# Mutating a minibinder against a tail assembly chaperone

The target was a tail assembly chaperone from Hyphomicrobiales, or possibly one domain of it.

Target sequence: MSVVKLSSLRADLKREAEGDWIAFPDWPGVEFHVSSLHLPEYQAARDDLLTRIARQAKAPAPKAGEEPPKKLDMKVELGKLYAKHLLHDWRGLDVPYSPETAMEIMSDPEYRNVVAAVEWCAGRMSEIDIQFAEGEVKNSGKPSAAA

Starting binder sequence: GLSDEEFVELFREFYRFYKKYKHNRRFRRFLRSLSRSDQFMIDLFVVWMEDVPDDEEEIRRAIRQFVDYMREDLDEYERVLRKALDFLEELENQ

A model of the two together, with the target as the first chain:
């Protein structure tokens, strides 16, 4: 009889923070080295972005002669957060990764599909692989996982 | 497309339900099921409304300002808010 190992329910915080290679299945040969969407520095930056956009939107209109603040584009700013905090490398693309190239691509509306792919890969970083051990429970039909 | 006042009513209807259900377990699960971009859009509107007094004129004024500011994103907001409202109306009818 199999029971779920409690230890298999832990998040791998080191892997999530350092990142790992995740293959994007829709683009054969393309992989992104990404941190988890749970990364605390990313979540803090996301919260900061929300606050900045809301404060800018409520700011009084500029007086005559004052230059208006540049409106923040939500999709562009999210792509920038991914490029800065989550995406660390790629392979299988015809342009080599650099932080500068990643920032340019991830903030470009024409590359929204790359942003979505990176987001998907970062979401996969928090997934766990539940493992089982021998126990007294009636689950004899399930295969035992090897350590 | 919707007129500005129709958008104001859409946001106002969403906000009324949001305040009622924001701690509801099923509604929180629904929000987490959205794409990260859609979650960001909802979070932005909620943050925008957090300091608005619970007064109909103040709420409408704040929403009109939001509609003016987010004009380029209103089509995306319509899609997201209607999806959320469909779910919230199901909760209300239970």
């Amino acid at each position: 009889m199999s029971v779920v190992k409690l230890s298999s329910l832990r998040a791998d915080l080191k892997r999530e923070a350092e990142g790992d290679w995740i293959a994007f299945p829709d683009w054969p040969g393309v992989e992104f080295h990404v941190s988890s969407l749970h990364l605390p520095e990313y979540q803090a930056a996301r919260d900061d972005l929300l606050t900045r956009i809301a404060r800018q939107a409520k700011a009084p209109a500029p007086k005559a002669g004052e230059e208006p603040p540049k409106k923040l584009d939500m999709k562009v700013e999210l792509g920038k957060l991914y490029a800065k905090h989550l995406l660390h490398d790629w392979r299988g693309l015809d342009v080599p990764y650099s932080p500068e190239t990643a920032m340019e691509i991830m903030s470009d509306p024409e590359y929204r599909n790359v942003v979505a792919a990176v987001e998907w890969c970062a979401g996969r970083m928090s997934e766990i692989d539940i493992q089982f051990a021998e126990g007294e429970v009636k689950n004899s039909g399930k295969p035992s996982a090897a350590a | 497309g919707l007129s500005d006042e129709e958008f104001v009513e859409l946001f106002r209807e969403f906000y009324r339900f949001y305040k009622k259900y924001k701690h509801n377990r099923r509604f929180r699960r629904f929000l987490r099921s959205l794409s990260r971009s859609d979650q960001f859009m909802i979070d932005l509107f909620v943050v925008w409304m957090e300091d608005v007094p619970d007064d109909e004129e103040e709420i409408r004024r704040a929403i009109r300002q939001f509609v003016d500011y987010m004009r380029e994103d209103l089509d995306e907001y319509e899609r997201v808010l209607r999806k959320a409202l469909d779910f919230l109306e199901e909760l209300e009818n239970q």

Every structure and binding outcome here came from a model, and none was measured.

Mutant 1. Judged against the starting design, the D73Y mutant's predicted hold on the target was firmer. The binder's Asp73, in a loop, had rested against the target's Met74. Tyrosine kept that contact, lay against the target's Lys75, and hydrogen-bonded to that lysine's backbone and to the target's own Asp73. These gains apparently outweighed the costs: the binder's Leu44 lost touch with Met74, and its Glu72 came close to the like charge of the target's Asp73. This mutant became the current lead.

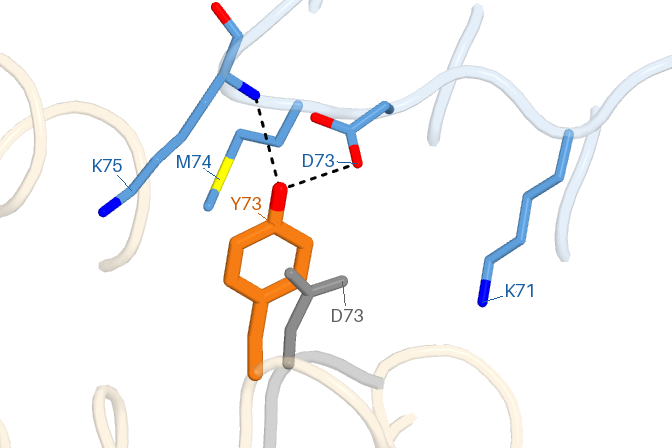
D73Y with the target's Lys71, Asp73, Met74 and Lys75, showing the old side chain in gray, the new one in orange and target residues in blue. Throughout, dashed lines are the polar contacts of just the one model drawn; some don't hold up in repeat predictions, and the text doesn't count them.

Mutant 2. In the model, E76Y made the binder far less sticky toward the target than the current lead. Glu76, in the binder's fifth helix, had formed a salt bridge with the target's Lys75, whereas tyrosine found no lasting partner. The binder's Tyr73 also lost its contacts with Lys75, suggesting that the bridge helped hold the lysine in position. Glu76 stayed.

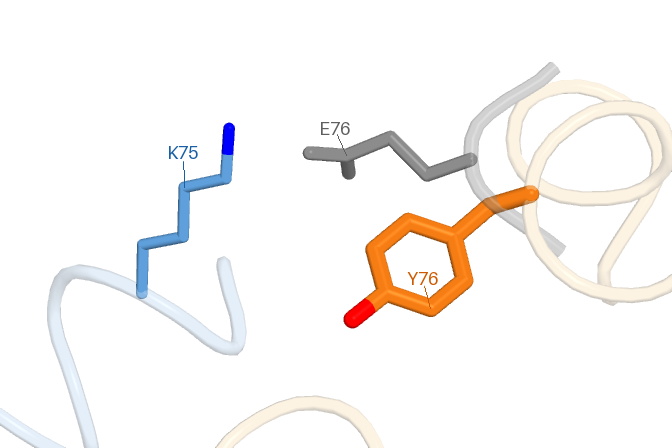
E76Y beside the target's Lys75.

Mutant 3. V47I was expected to weaken the complex. Val47, in the binder's third helix, had only grazed the target's Leu50 and Ala54. The larger isoleucine settled against Leu50, and the binder's Tyr73 added a hydrogen bond to the backbone of the target's Met74. These apparent gains did not explain the decline, and the mutation was dropped.

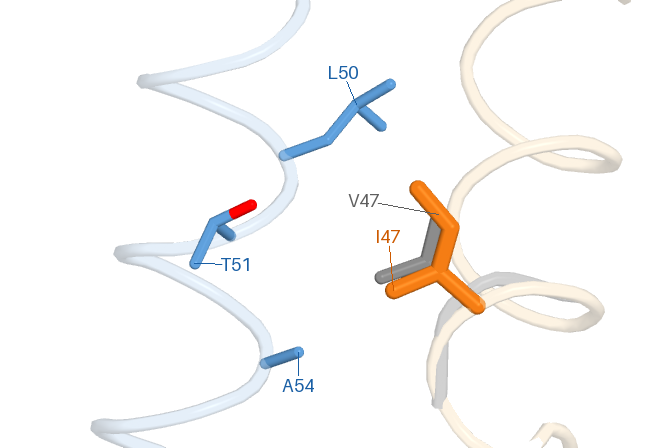
V47I with the target's Leu50, Thr51 and Ala54.

Mutant 4. Compared with the current lead, the R36L mutant had a firmer predicted grip. Arg36, in the binder's third helix, had leaned on the target's Leu37 and Glu119. Leucine kept both contacts and also reached the target's Tyr82. A compact, uncharged side chain probably suited the greasy surfaces of Leu37 and Tyr82 better than a long, positive one. R36L joined D73Y in the current lead.

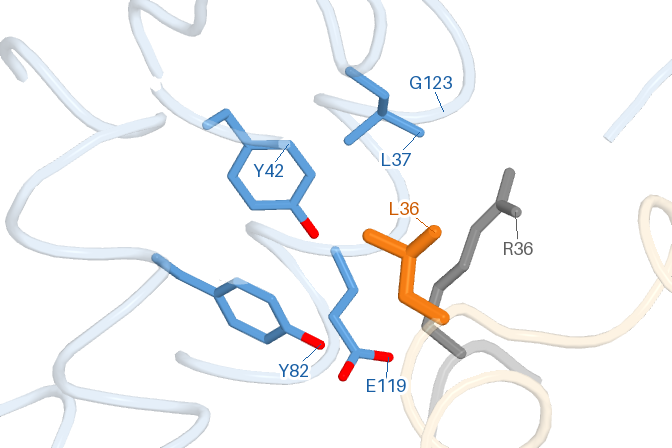
R36L among the target's Leu37, Tyr42, Tyr82 and Glu119.

Mutant 5. As modelled, L36K left the binder less sticky toward the target. Like arginine before it, lysine touched the target's Leu37 and Glu119 but missed Tyr82. It gained a backbone hydrogen bond to Glu119, yet formed no salt bridge, so its charge seemed to earn little even beside an acidic residue. Leu36 was retained.

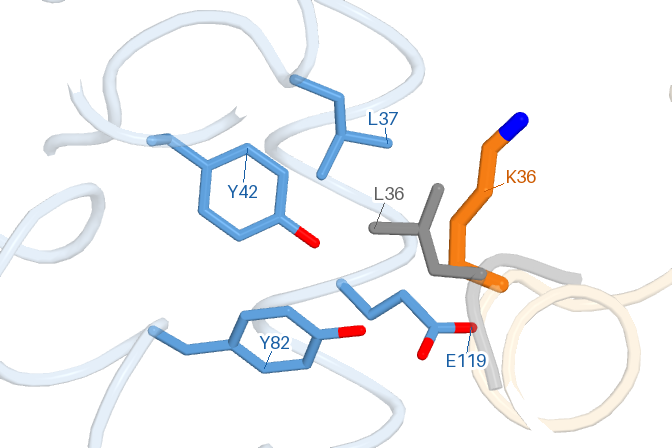
L36K with the target's Leu37, Tyr42, Tyr82 and Glu119.

Mutant 6. M41W was predicted to weaken the complex. At this position in the binder's third helix, both methionine and tryptophan lay against the target's Met74. Backbone hydrogen bonds appeared elsewhere, but the neighboring binder residue, Phe40, lost contact with the target's Arg46 and Met74. The bulky indole may have disturbed Phe40's fit, and the current lead kept Met41.

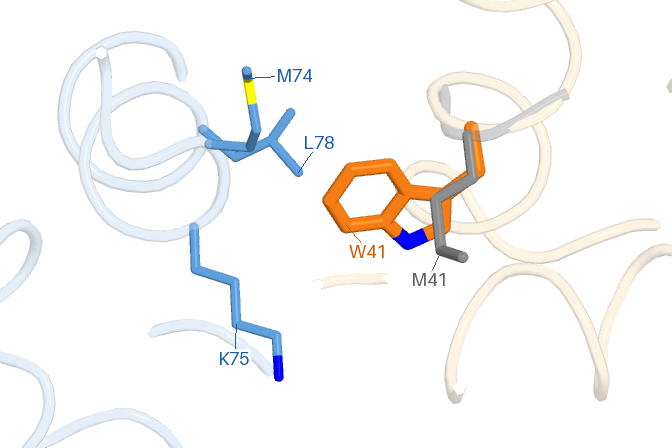
M41W near the target's Met74, Lys75 and Leu78.

Mutant 7. Next to the current lead, the E76D mutant's computed hold was neither firmer nor looser. Aspartate, though a carbon shorter than glutamate, preserved the salt bridge to the target's Lys75. Together with E76Y, this suggested that negative charge mattered more here than exact reach. Glu76 remained.

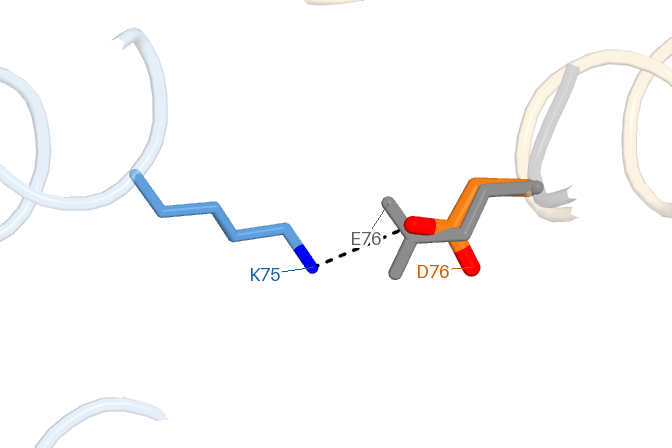
E76D beside the target's Lys75.

Mutant 8. In the prediction, R32G made the binder no more or less sticky. Neither arginine nor glycine at this site in the binder's second helix kept up any contact with the target, which probably explained why the side chain was dispensable. The mutation was not carried forward.

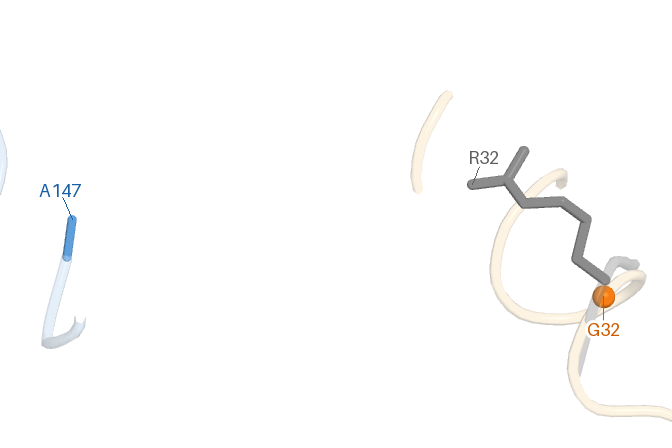
R32G with the target's Ala147.

Mutant 9. Y73I was expected to give a weaker complex. Isoleucine still touched the target's Met74, but gave up tyrosine's hydrogen bond to the target's Asp73 and its contacts with Lys75. The binder's Met70 also parted from Met74. A hydrophobic side chain alone seemed unable to replace tyrosine's reach and hydrogen bonding, and Tyr73 stayed.

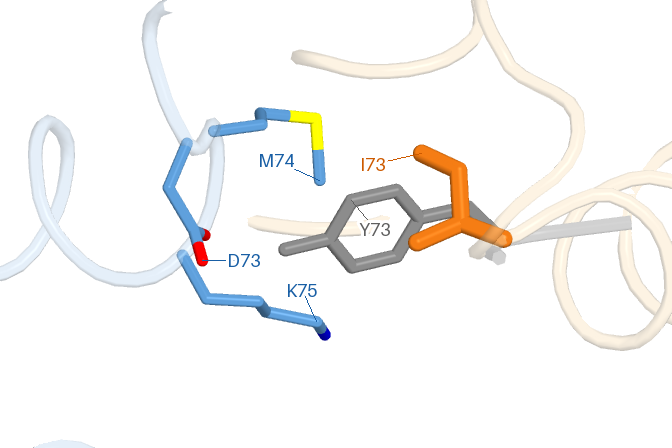
Y73I with the target's Asp73, Met74 and Lys75.

Mutant 10. Judged against the current lead, the F40K mutant's predicted hold was far looser. Phe40, in the binder's third helix, had nestled among the target's Arg46, Leu49, Leu50, Ile53, Met74 and Leu78. With lysine there, the model could not place the binder reliably, so the new contacts were unknown. Putting a positive charge into a mostly oily pocket beside an arginine was the likely problem. Phe40 was kept.

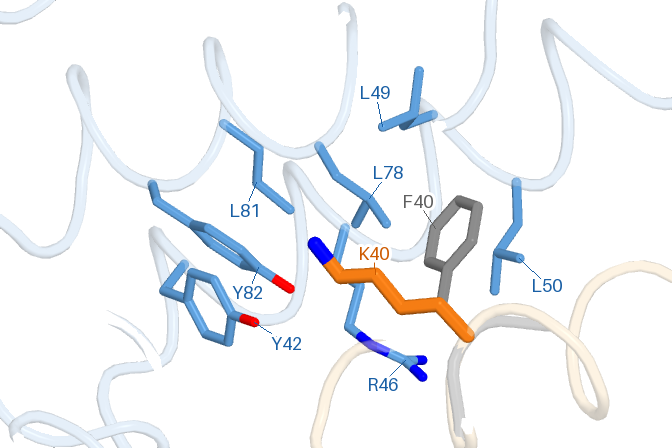
F40K laid onto the earlier design's pose, with the target's Arg46, Leu49, Leu50, Leu78 and nearby residues.

Mutant 11. In the model, W48Y rendered the binder stickier toward the target. Trp48, in the binder's third helix, had touched the target's Ala54, Ala57 and Lys58, with a backbone hydrogen bond to Lys58. Tyrosine kept all of this except the Ala54 contact, while the binder's Gln65 gained hydrogen bonds to the backbone of Ala57 and Lys58. The smaller ring may have let that stretch of the target settle closer to Gln65. W48Y entered the current lead.

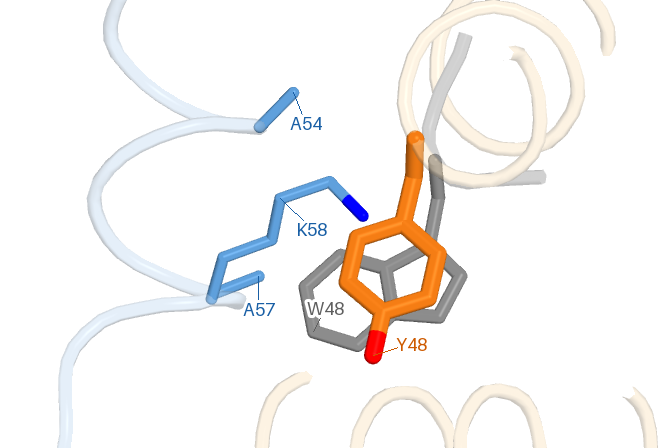
W48Y against the target's Ala54, Ala57 and Lys58.

Mutant 12. Y48I was expected to leave the strength of the complex about unchanged. Isoleucine stayed against the target's Lys58, traded Ala57 for Ala54 and lost the backbone hydrogen bond. An aromatic ring therefore seemed unnecessary, and being less bulky than tryptophan may have been what counted. Tyr48 remained.

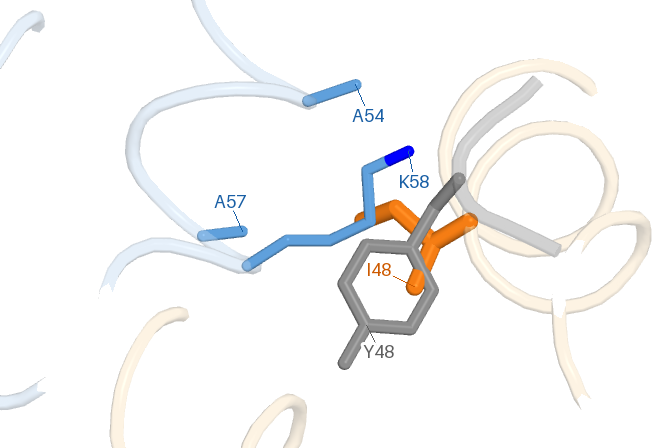
Y48I with the target's Ala54, Ala57 and Lys58.

Mutant 13. The Q39E mutant's predicted grip was about as firm as the current lead's. Gln39, in the binder's third helix, had only brushed the target's Arg46. Glutamate did the same, forming no salt bridge despite its complementary charge, and was not adopted.

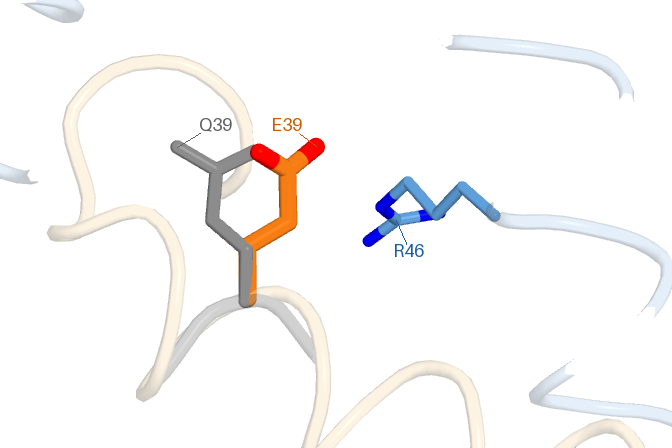
Q39E near the target's Arg46.

Mutant 14. As computed, V67I left the binder about as sticky as before. Neither valine nor isoleucine at this position in the binder's fourth helix engaged the target consistently, so the extra carbon presumably had nothing to act on. Val67 stayed.

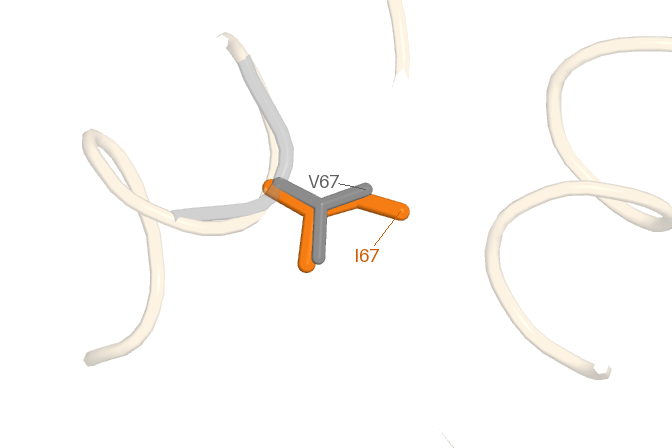
V67I, with no target residue close enough to be drawn.

Mutant 15. L36H was predicted to neither strengthen nor weaken the complex. Histidine kept leucine's contacts with the target's Leu37, Tyr82 and Glu119. It also touched and hydrogen-bonded to the target's Tyr42 and Arg46, and made a backbone hydrogen bond to Glu119. The cost of stripping water from a polar ring may have cancelled these gains. The current lead kept Leu36.

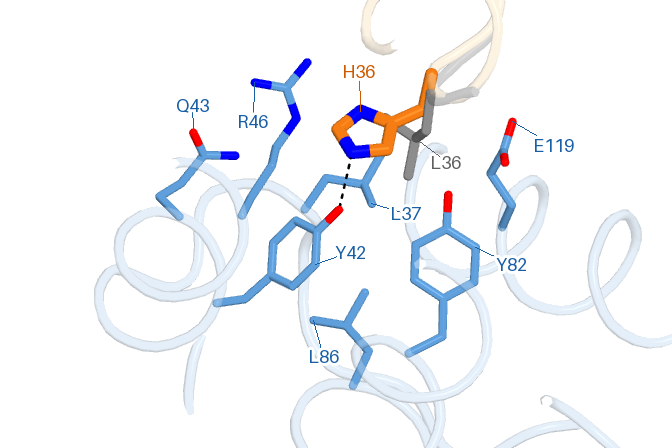
L36H among the target's Leu37, Tyr42, Arg46, Tyr82 and Glu119.

Mutant 16. Set against the current lead, the L31R mutant's modelled hold was essentially the same. Neither leucine nor arginine at this site in the binder's second helix made lasting contact with the target, which likely explained why so sharp a change in chemistry mattered so little. The mutation was left out.

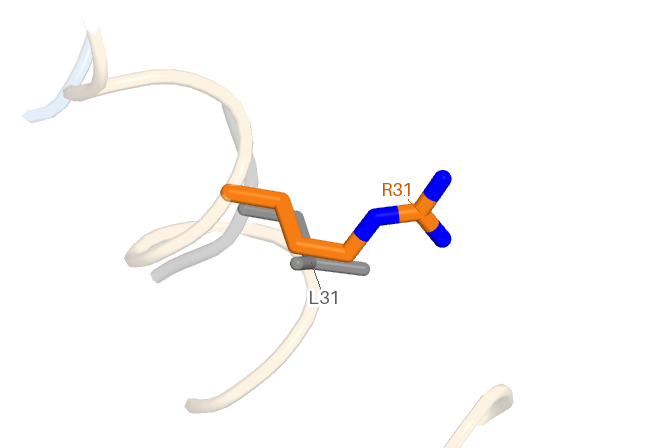
L31R, with no target residue near enough to show.

The best design overall carried D73Y + R36L + W48Y. It was predicted to bind far better than the starting design, and its interface was modelled with confidence.

Final binder sequence: GLSDEEFVELFREFYRFYKKYKHNRRFRRFLRSLSLSDQFMIDLFVVYMEDVPDDEEEIRRAIRQFVDYMREYLDEYERVLRKALDFLEELENQ

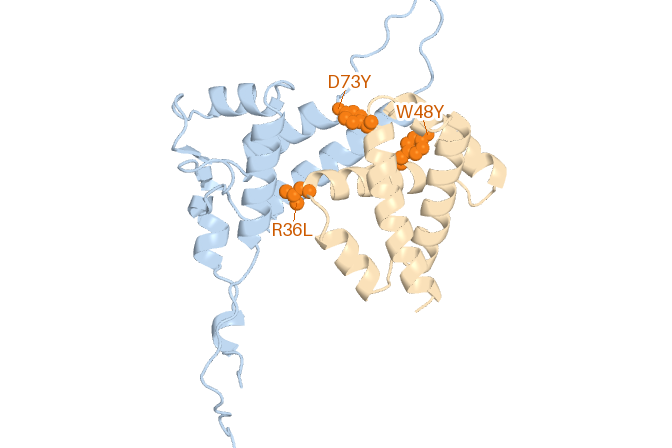
The whole final complex, with the target in pale blue, the binder in pale orange and the side chains that differ from the start as orange spheres.

The predictions favored a hydrophobic center built on the binder's Phe40, seated among the target's Leu49, Leu50, Ile53, Met74 and Leu78 and supported by the binder's Met41, Leu44 and Met70. Around it, the binder's Asp43, Asp51 and Glu76 paired with the target's Arg46, Lys58 and Lys75, respectively. Of those acidic positions only 76 was varied, and it accepted glutamate or aspartate.

Elsewhere on the binder, the models preferred tyrosine at 73, where it combined packing with hydrogen bonds, much as the unvaried Tyr69 did at the target's Gln56 and Lys71. Binder position 36 did best with leucine or histidine, both of which reached the target's Tyr82, and position 48 with tyrosine or isoleucine. The predictions argued against lysine at 40 and losing the acid at 76 above all, and also against arginine or lysine at 36, tryptophan at 41 or 48, isoleucine at 47, and aspartate or isoleucine at 73.